Q: A loop of the target, the 16S rRNA methyltransferase RsmD from Eubacteriales, carries an aspartate that meets two binder arginines at once. Which sequences are involved?

A: The target is: MRVISGSARGHKLKSPRGMATRPTSDRIKESLFNIIAAHVPGSYVLDLFAGTGALGIESLSRGAKFADFVEKNSSTARIISENLVHTKLSDRAKVHVCDWKDYINRRYNSTCKYDIIFMDPPYGKDFIVPVLKEIASKNMLNDDGMIIVERDNTDIIPDVIEDLDVMREQKYGRTVLTFIKKKIK

The starting 93-residue minibinder is: NEKELEEETFKIFEKLGRQRKLYRKFRELARKGKLTEEEKKEYEKLIPEIKKALKETKEILKEIEKNKKYFERIGFDPEYYKLLRKRVKELLQ

Here is the predicted structure of the unmutated complex.
Amino acid sequence: MRVISGSARGHKLKSPRGMATRPTSDRIKESLFNIIAAHVPGSYVLDLFAGTGALGIESLSRGAKFADFVEKNSSTARIISENLVHTKLSDRAKVHVCDWKDYINRRYNSTCKYDIIFMDPPYGKDFIVPVLKEIASKNMLNDDGMIIVERDNTDIIPDVIEDLDVMREQKYGRTVLTFIKKKIK
Amino acid sequence: NEKELEEETFKIFEKLGRQRKLYRKFRELARKGKLTEEEKKEYEKLIPEIKKALKETKEILKEIEKNKKYFERIGFDPEYYKLLRKRVKELLQ
Repeated sequence: MRVISGSARGHKLKSPRGMATRPTSDRIKESLFNIIAAHVPGSYVLDLFAGTGALGIESLSRGAKFADFVEKNSSTARIISENLVHTKLSDRAKVHVCDWKDYINRRYNSTCKYDIIFMDPPYGKDFIVPVLKEIASKNMLNDDGMIIVERDNTDIIPDVIEDLDVMREQKYGRTVLTFIKKKIK
Repeated sequence: NEKELEEETFKIFEKLGRQRKLYRKFRELARKGKLTEEEKKEYEKLIPEIKKALKETKEILKEIEKNKKYFERIGFDPEYYKLLRKRVKELLQ
């Protein structure tokens, strides 16, 4: 997997050997970043199930202001840090080695909100709706922000969760990207 | 040519991103029941910027419509910005 565009274009990203399959290809990433292109420059980004950090790093390369990476597995989190060093993006990033729920709880009273939240949880686990509910109840997304969920086509997301609305879905075989926003207030 | 269109598209996206953030700040202040003195000064300073941004967003939306096939091909949907501009105009009253 490589950085497709921006300041780190062409850099190859390390991934863990034997990591559970996530089907984010360079093609899917390119399509995603075309869709969200107007949200990326100057944005605050959360990569909540970061893995190798591919989405957060692509955002930084394309002009995101800052990216928080959340990864429970310490060895995987180290790979994110190595990728950030290799791409020269460490100064605009922070890697948090913790569970997604612990991260959200630590930020409960924060006034800082995100413009873009990426969620790429493990397939076939019931993480998606609980995480979306926590993001909504903790008010972690800016009013004009967007959540992008990478899911298997067998995972189900309701069209509406609290003040979050499903705005768009893009299918790439068994992978579905689901784009979620708040209603314009 | 295609390279020129890609460069103009990047500029369009940067402008839309800046306008979106300006509109967010304005909408947040416009919806508050009570503003601090600092917030009132900020709100008044934003008004001319918002009026300028509304004109700029309108021109950008016209340009996107002129190149509708290209923007559809890359997957960009301008509807969010159409709705956002409409809402900001309503709040400006």

That aspartate is target D144, met by R20 and R24 of binder helix 1. All structures and outcomes here are computed predictions, not laboratory measurements. Each variant is compared with the reference, the best design so far.

Q: What comes of F10Q and Q19N in helix 1, with R85A in helix 4?

A: The variant is superior by the score and becomes the reference. None of these positions holds a steady target contact, before or after. Elsewhere, binder Y80 now rests against target H39, binder Y81 hydrogen-bonds to it, and binder E28 no longer sits near the like-charged target D143. The benefit may be indirect, and no single replacement can be credited.

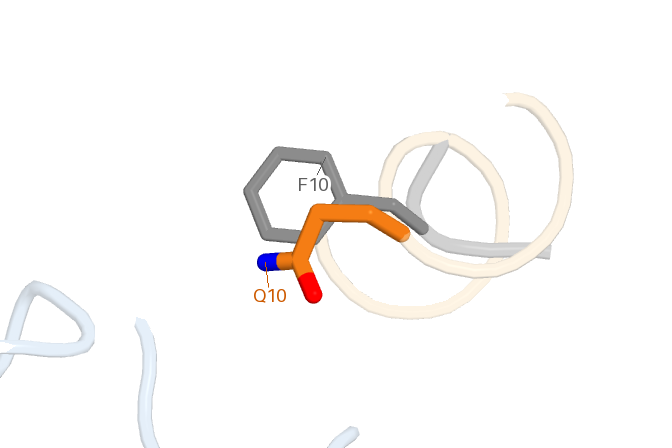
F10Q has no target residue near enough to draw; close-ups show old side chains in gray, new ones in orange and target residues in blue. Only one of the repeated predictions is pictured each time, with dashes for its possible hydrogen bonds; the text goes by what most predictions agree on, which may be fewer bonds.

Q: What about D77E, in the loop before helix 4?

A: The score is essentially level, so D77 stays. The aspartate only grazes target R168, whereas the longer glutamate lies against it and forms a salt bridge. The new ion pair brings no evident gain.

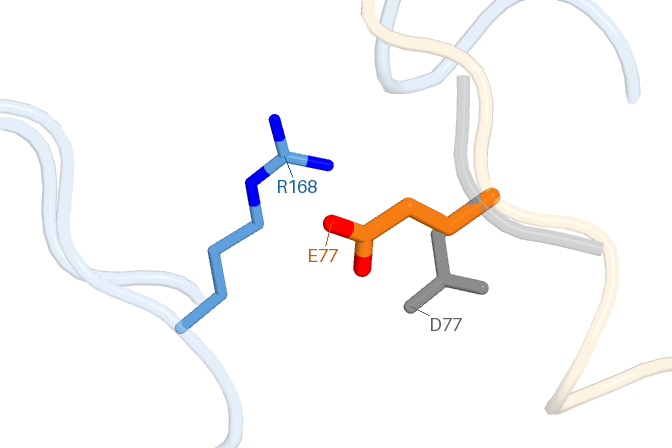
D77E is shown with target R168.

Q: And L84Q, in helix 4?

A: This variant is expected to be a weaker binder and is dropped. Leucine sits against target I184; glutamine makes no steady contact, and the binder adopts a different pose. A polar amide is probably a poor partner for isoleucine's hydrocarbon side chain.

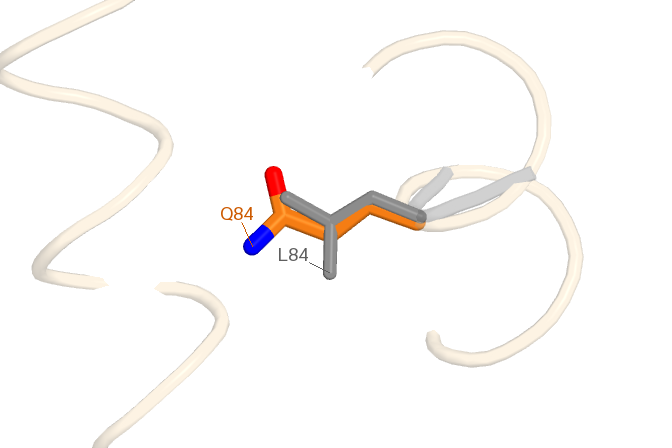
L84Q is shown with the old binder overlaid on the new pose and no target residue near enough to draw.

Q: How does F13L in helix 1 fare alongside L83E and R87A in helix 4?

A: The combination is far inferior by the score and is discarded. L13 still covers target A37 and A38, and position 83 only brushes target I184 either way. Alanine, however, gives up R87's packing on target I184 and K185 and its hydrogen bond to the K185 backbone. Binder L16 and L84 also lose their packing. Removing R87 is a plausible cause, but the replacements are not separated.

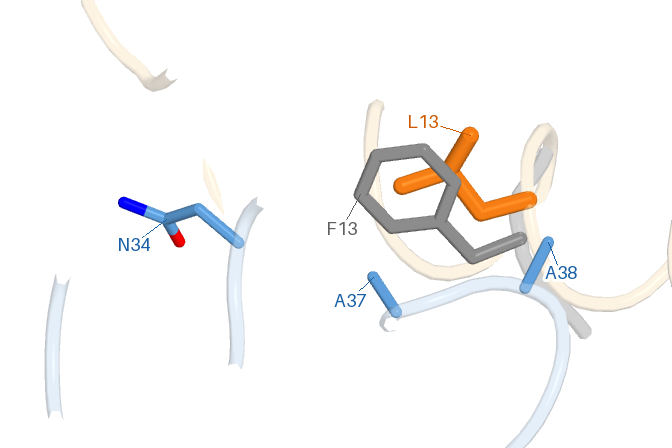
F13L is shown with target N34, A37 and A38.

Q: What happens with R20K in helix 1, I74Y in helix 3 and Y80D in helix 4?

A: A much weaker binder is expected, and none is kept. In the reference, R20 forms salt bridges with target D115 and D144, lies against target H39 and hydrogen-bonds to its backbone; lysine merely touches D144. Y74 meets target N34 as isoleucine does. D80 trades the aromatic ring's packing on target H39, K181 and I184 for a salt bridge to K181. The losses at either 20 or 80, or both, could account for the drop.

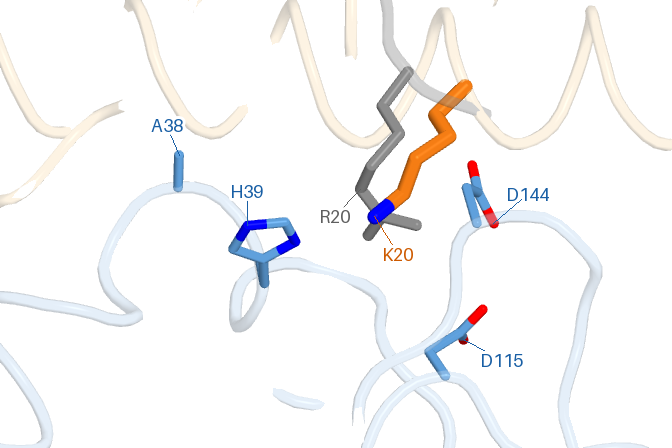
R20K is shown with target A38, H39, D115 and D144.

Q: What does T9S do in helix 1?

A: It is superior by the score and joins the reference. Neither threonine nor serine steadily touches the target, and binder E28 moves back near target D143, so the contacts do not explain the gain.

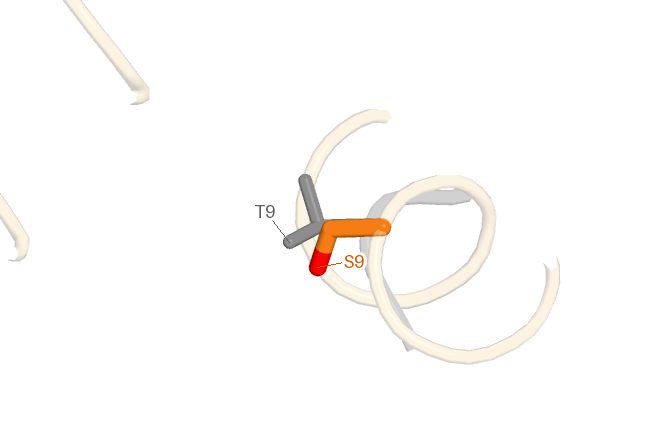
T9S is shown with no target residue near enough to draw.

Q: How about I74L, in helix 3?

A: Predicted binding is about the same, and I74 remains. Both isomers lean on target N34, suggesting that the exact branching matters little here.

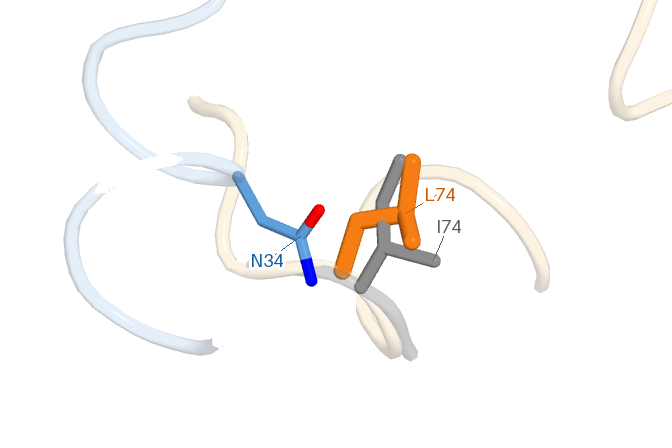
I74L is shown with target N34.

Q: And reversing a charge in helix 1, with E28K?

A: The score hardly moves, so the reference stands. Lysine removes the like-charge pairing with target D143 but finds no steady contact of its own. Any repulsion from E28 seems to cost little.

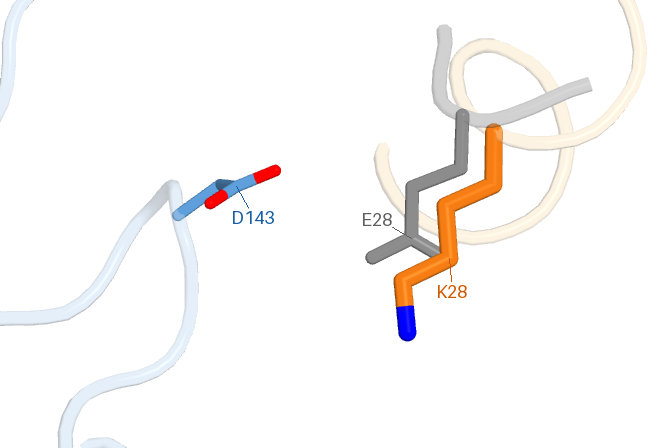
E28K is shown with target D143.

Q: Back in helix 4, what does L84V give?

A: It is on a par with the reference by the score and is not adopted. Valine keeps the contact with target I184, which binder L83 now joins. Taken with L84Q, this suggests that nonpolar character matters more than length at this position.

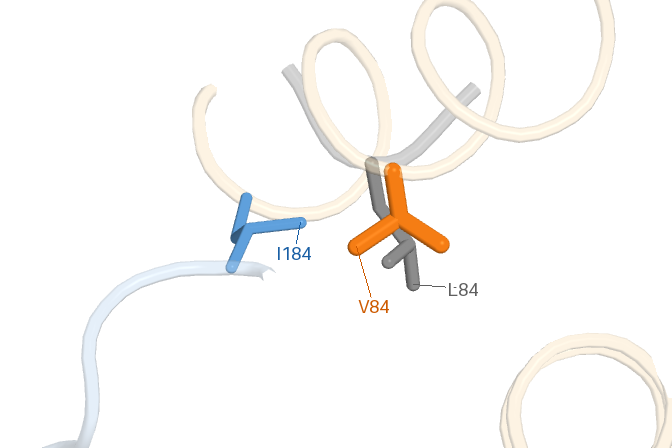
L84V is shown with target I184.

Q: What follows from K21E, in helix 1?

A: The variant is expected to be a far weaker binder, so K21 stays. Lysine hydrogen-bonds to the backbone of target G42, while glutamate only skims target P41, G42 and D144. A carboxylate cannot donate that bond, and it is probably unwelcome beside an acidic patch.

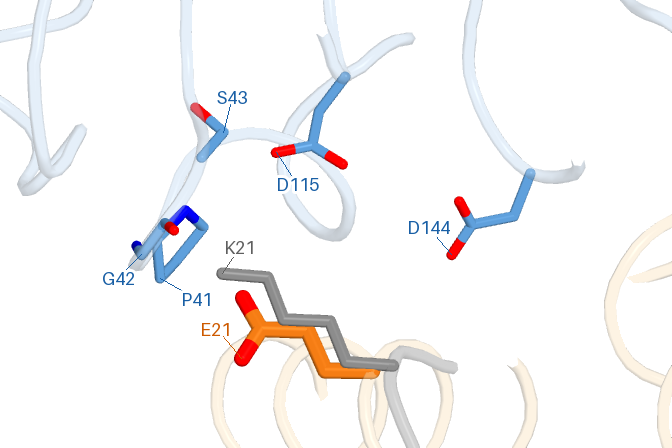
K21E is shown with target P41, G42, S43, D115 and D144.

Q: And R24K, in the same helix?

A: By the score it is far inferior, and R24 is retained. Lysine still touches target N142 and D144, but the salt bridges to target D115 and D144 both vanish. Positive charge alone is apparently insufficient: arginine's longer reach and broad guanidinium group likely let it span the two carboxylates.

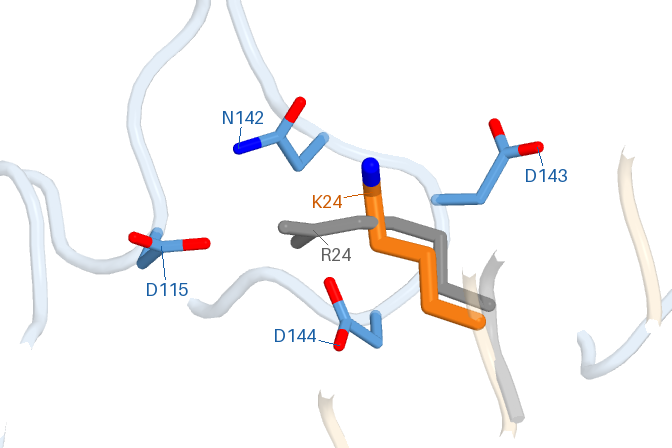
R24K is shown with target D115, N142, D143 and D144.

Q: What is the effect of F13W, in helix 1?

A: There is no appreciable change in the score, and F13 stays. Tryptophan covers the same target A37 and A38 as phenylalanine, so the larger ring fits without finding new partners.

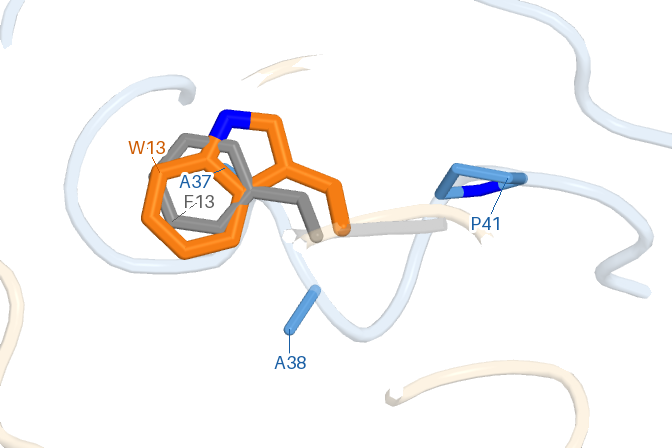
F13W is shown with target A37, A38 and P41.

Q: How does G17S, one helical turn along, turn out?

A: It is expected to be a stronger binder and becomes the reference. Glycine scarcely reaches target A38. Serine hydrogen-bonds to the backbone of target A38 and P41 and nestles against P41, while binder Y81 gains a hydrogen bond to the A38 backbone. A small polar side chain seems to fill a gap where the target's helix gives way to a loop and backbone groups are available.

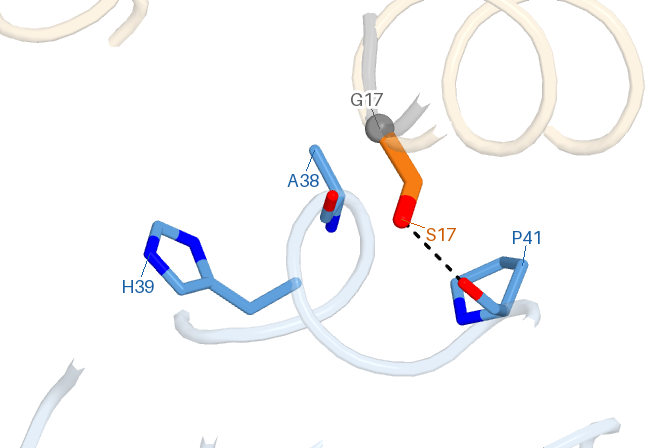
G17S is shown with target A38, H39 and P41.

Q: What about F76Y, in the loop after helix 3?

A: The two designs score about equally, so F76 is kept. Either ring rests on target A38. The added hydroxyl gains no contact, and binder Y81 loses its hydrogen bond to target H39 without an evident penalty.

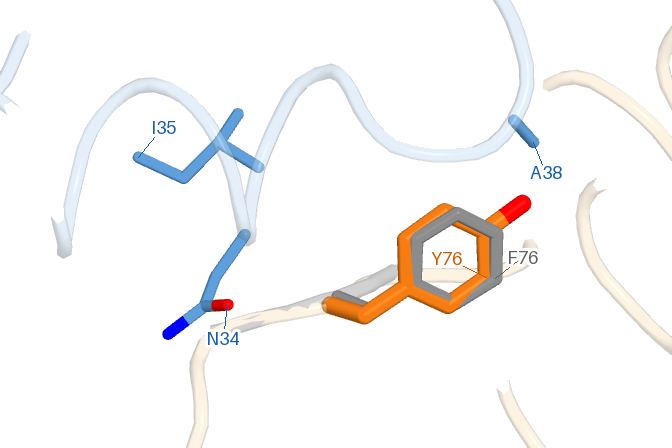
F76Y is shown with target N34, I35 and A38.

Q: And L16G, in helix 1?

A: This variant is inferior by the score and is set aside. Leucine lies against target A38, which glycine hardly touches. A new backbone-to-backbone hydrogen bond between binder S17 and A38 does not make up the difference. Lost nonpolar packing is a likely reason, and glycine may also loosen the helix.

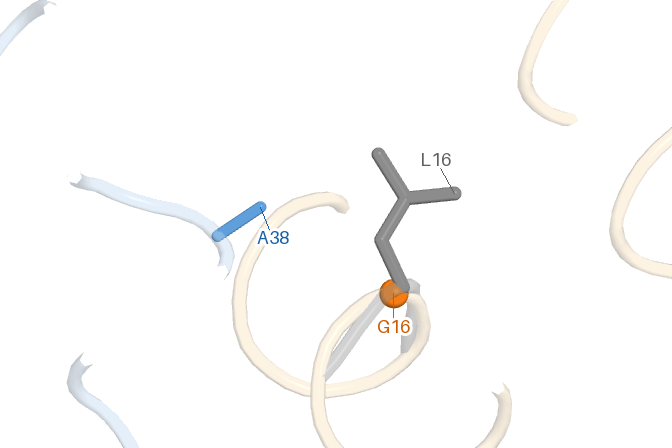
L16G is shown with target A38.

Q: Which design is best overall?

A: The one carrying T9S, F10Q, G17S, Q19N and R85A. It is far superior to the start by the score, and its interface is predicted with confidence. Its sequence is: NEKELEEESQKIFEKLSRNRKLYRKFRELARKGKLTEEEKKEYEKLIPEIKKALKETKEILKEIEKNKKYFERIGFDPEYYKLLAKRVKELLQ

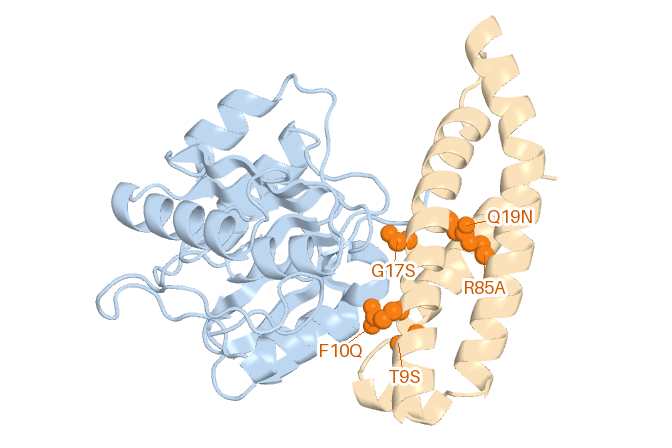
The final complex has the target in pale blue, the binder in pale orange and side chains that differ from the start as orange spheres.

Q: What does this target want from a binder?

A: The predictions favor arginine at binder position 24, bridging target D115 and D144. R20 shares that acidic patch, although it is only replaced in combination. They also favor lysine at 21 and serine at 17, both hydrogen-bonding to the target backbone between A38 and G42.

Around target A38, the favored arrangement is nonpolar cover from binder L16 and aromatic rings at 13 and 76. Target I184 suits leucine or valine at binder 84. Binder Y80 and R87 look worth keeping beside it, again on evidence from combined replacements.

The predictions argue against lysine at 24, glutamate at 21, glycine at 16 and glutamine at 84. Adding a salt bridge at 77 or reversing the charge at 28 offers no evident benefit.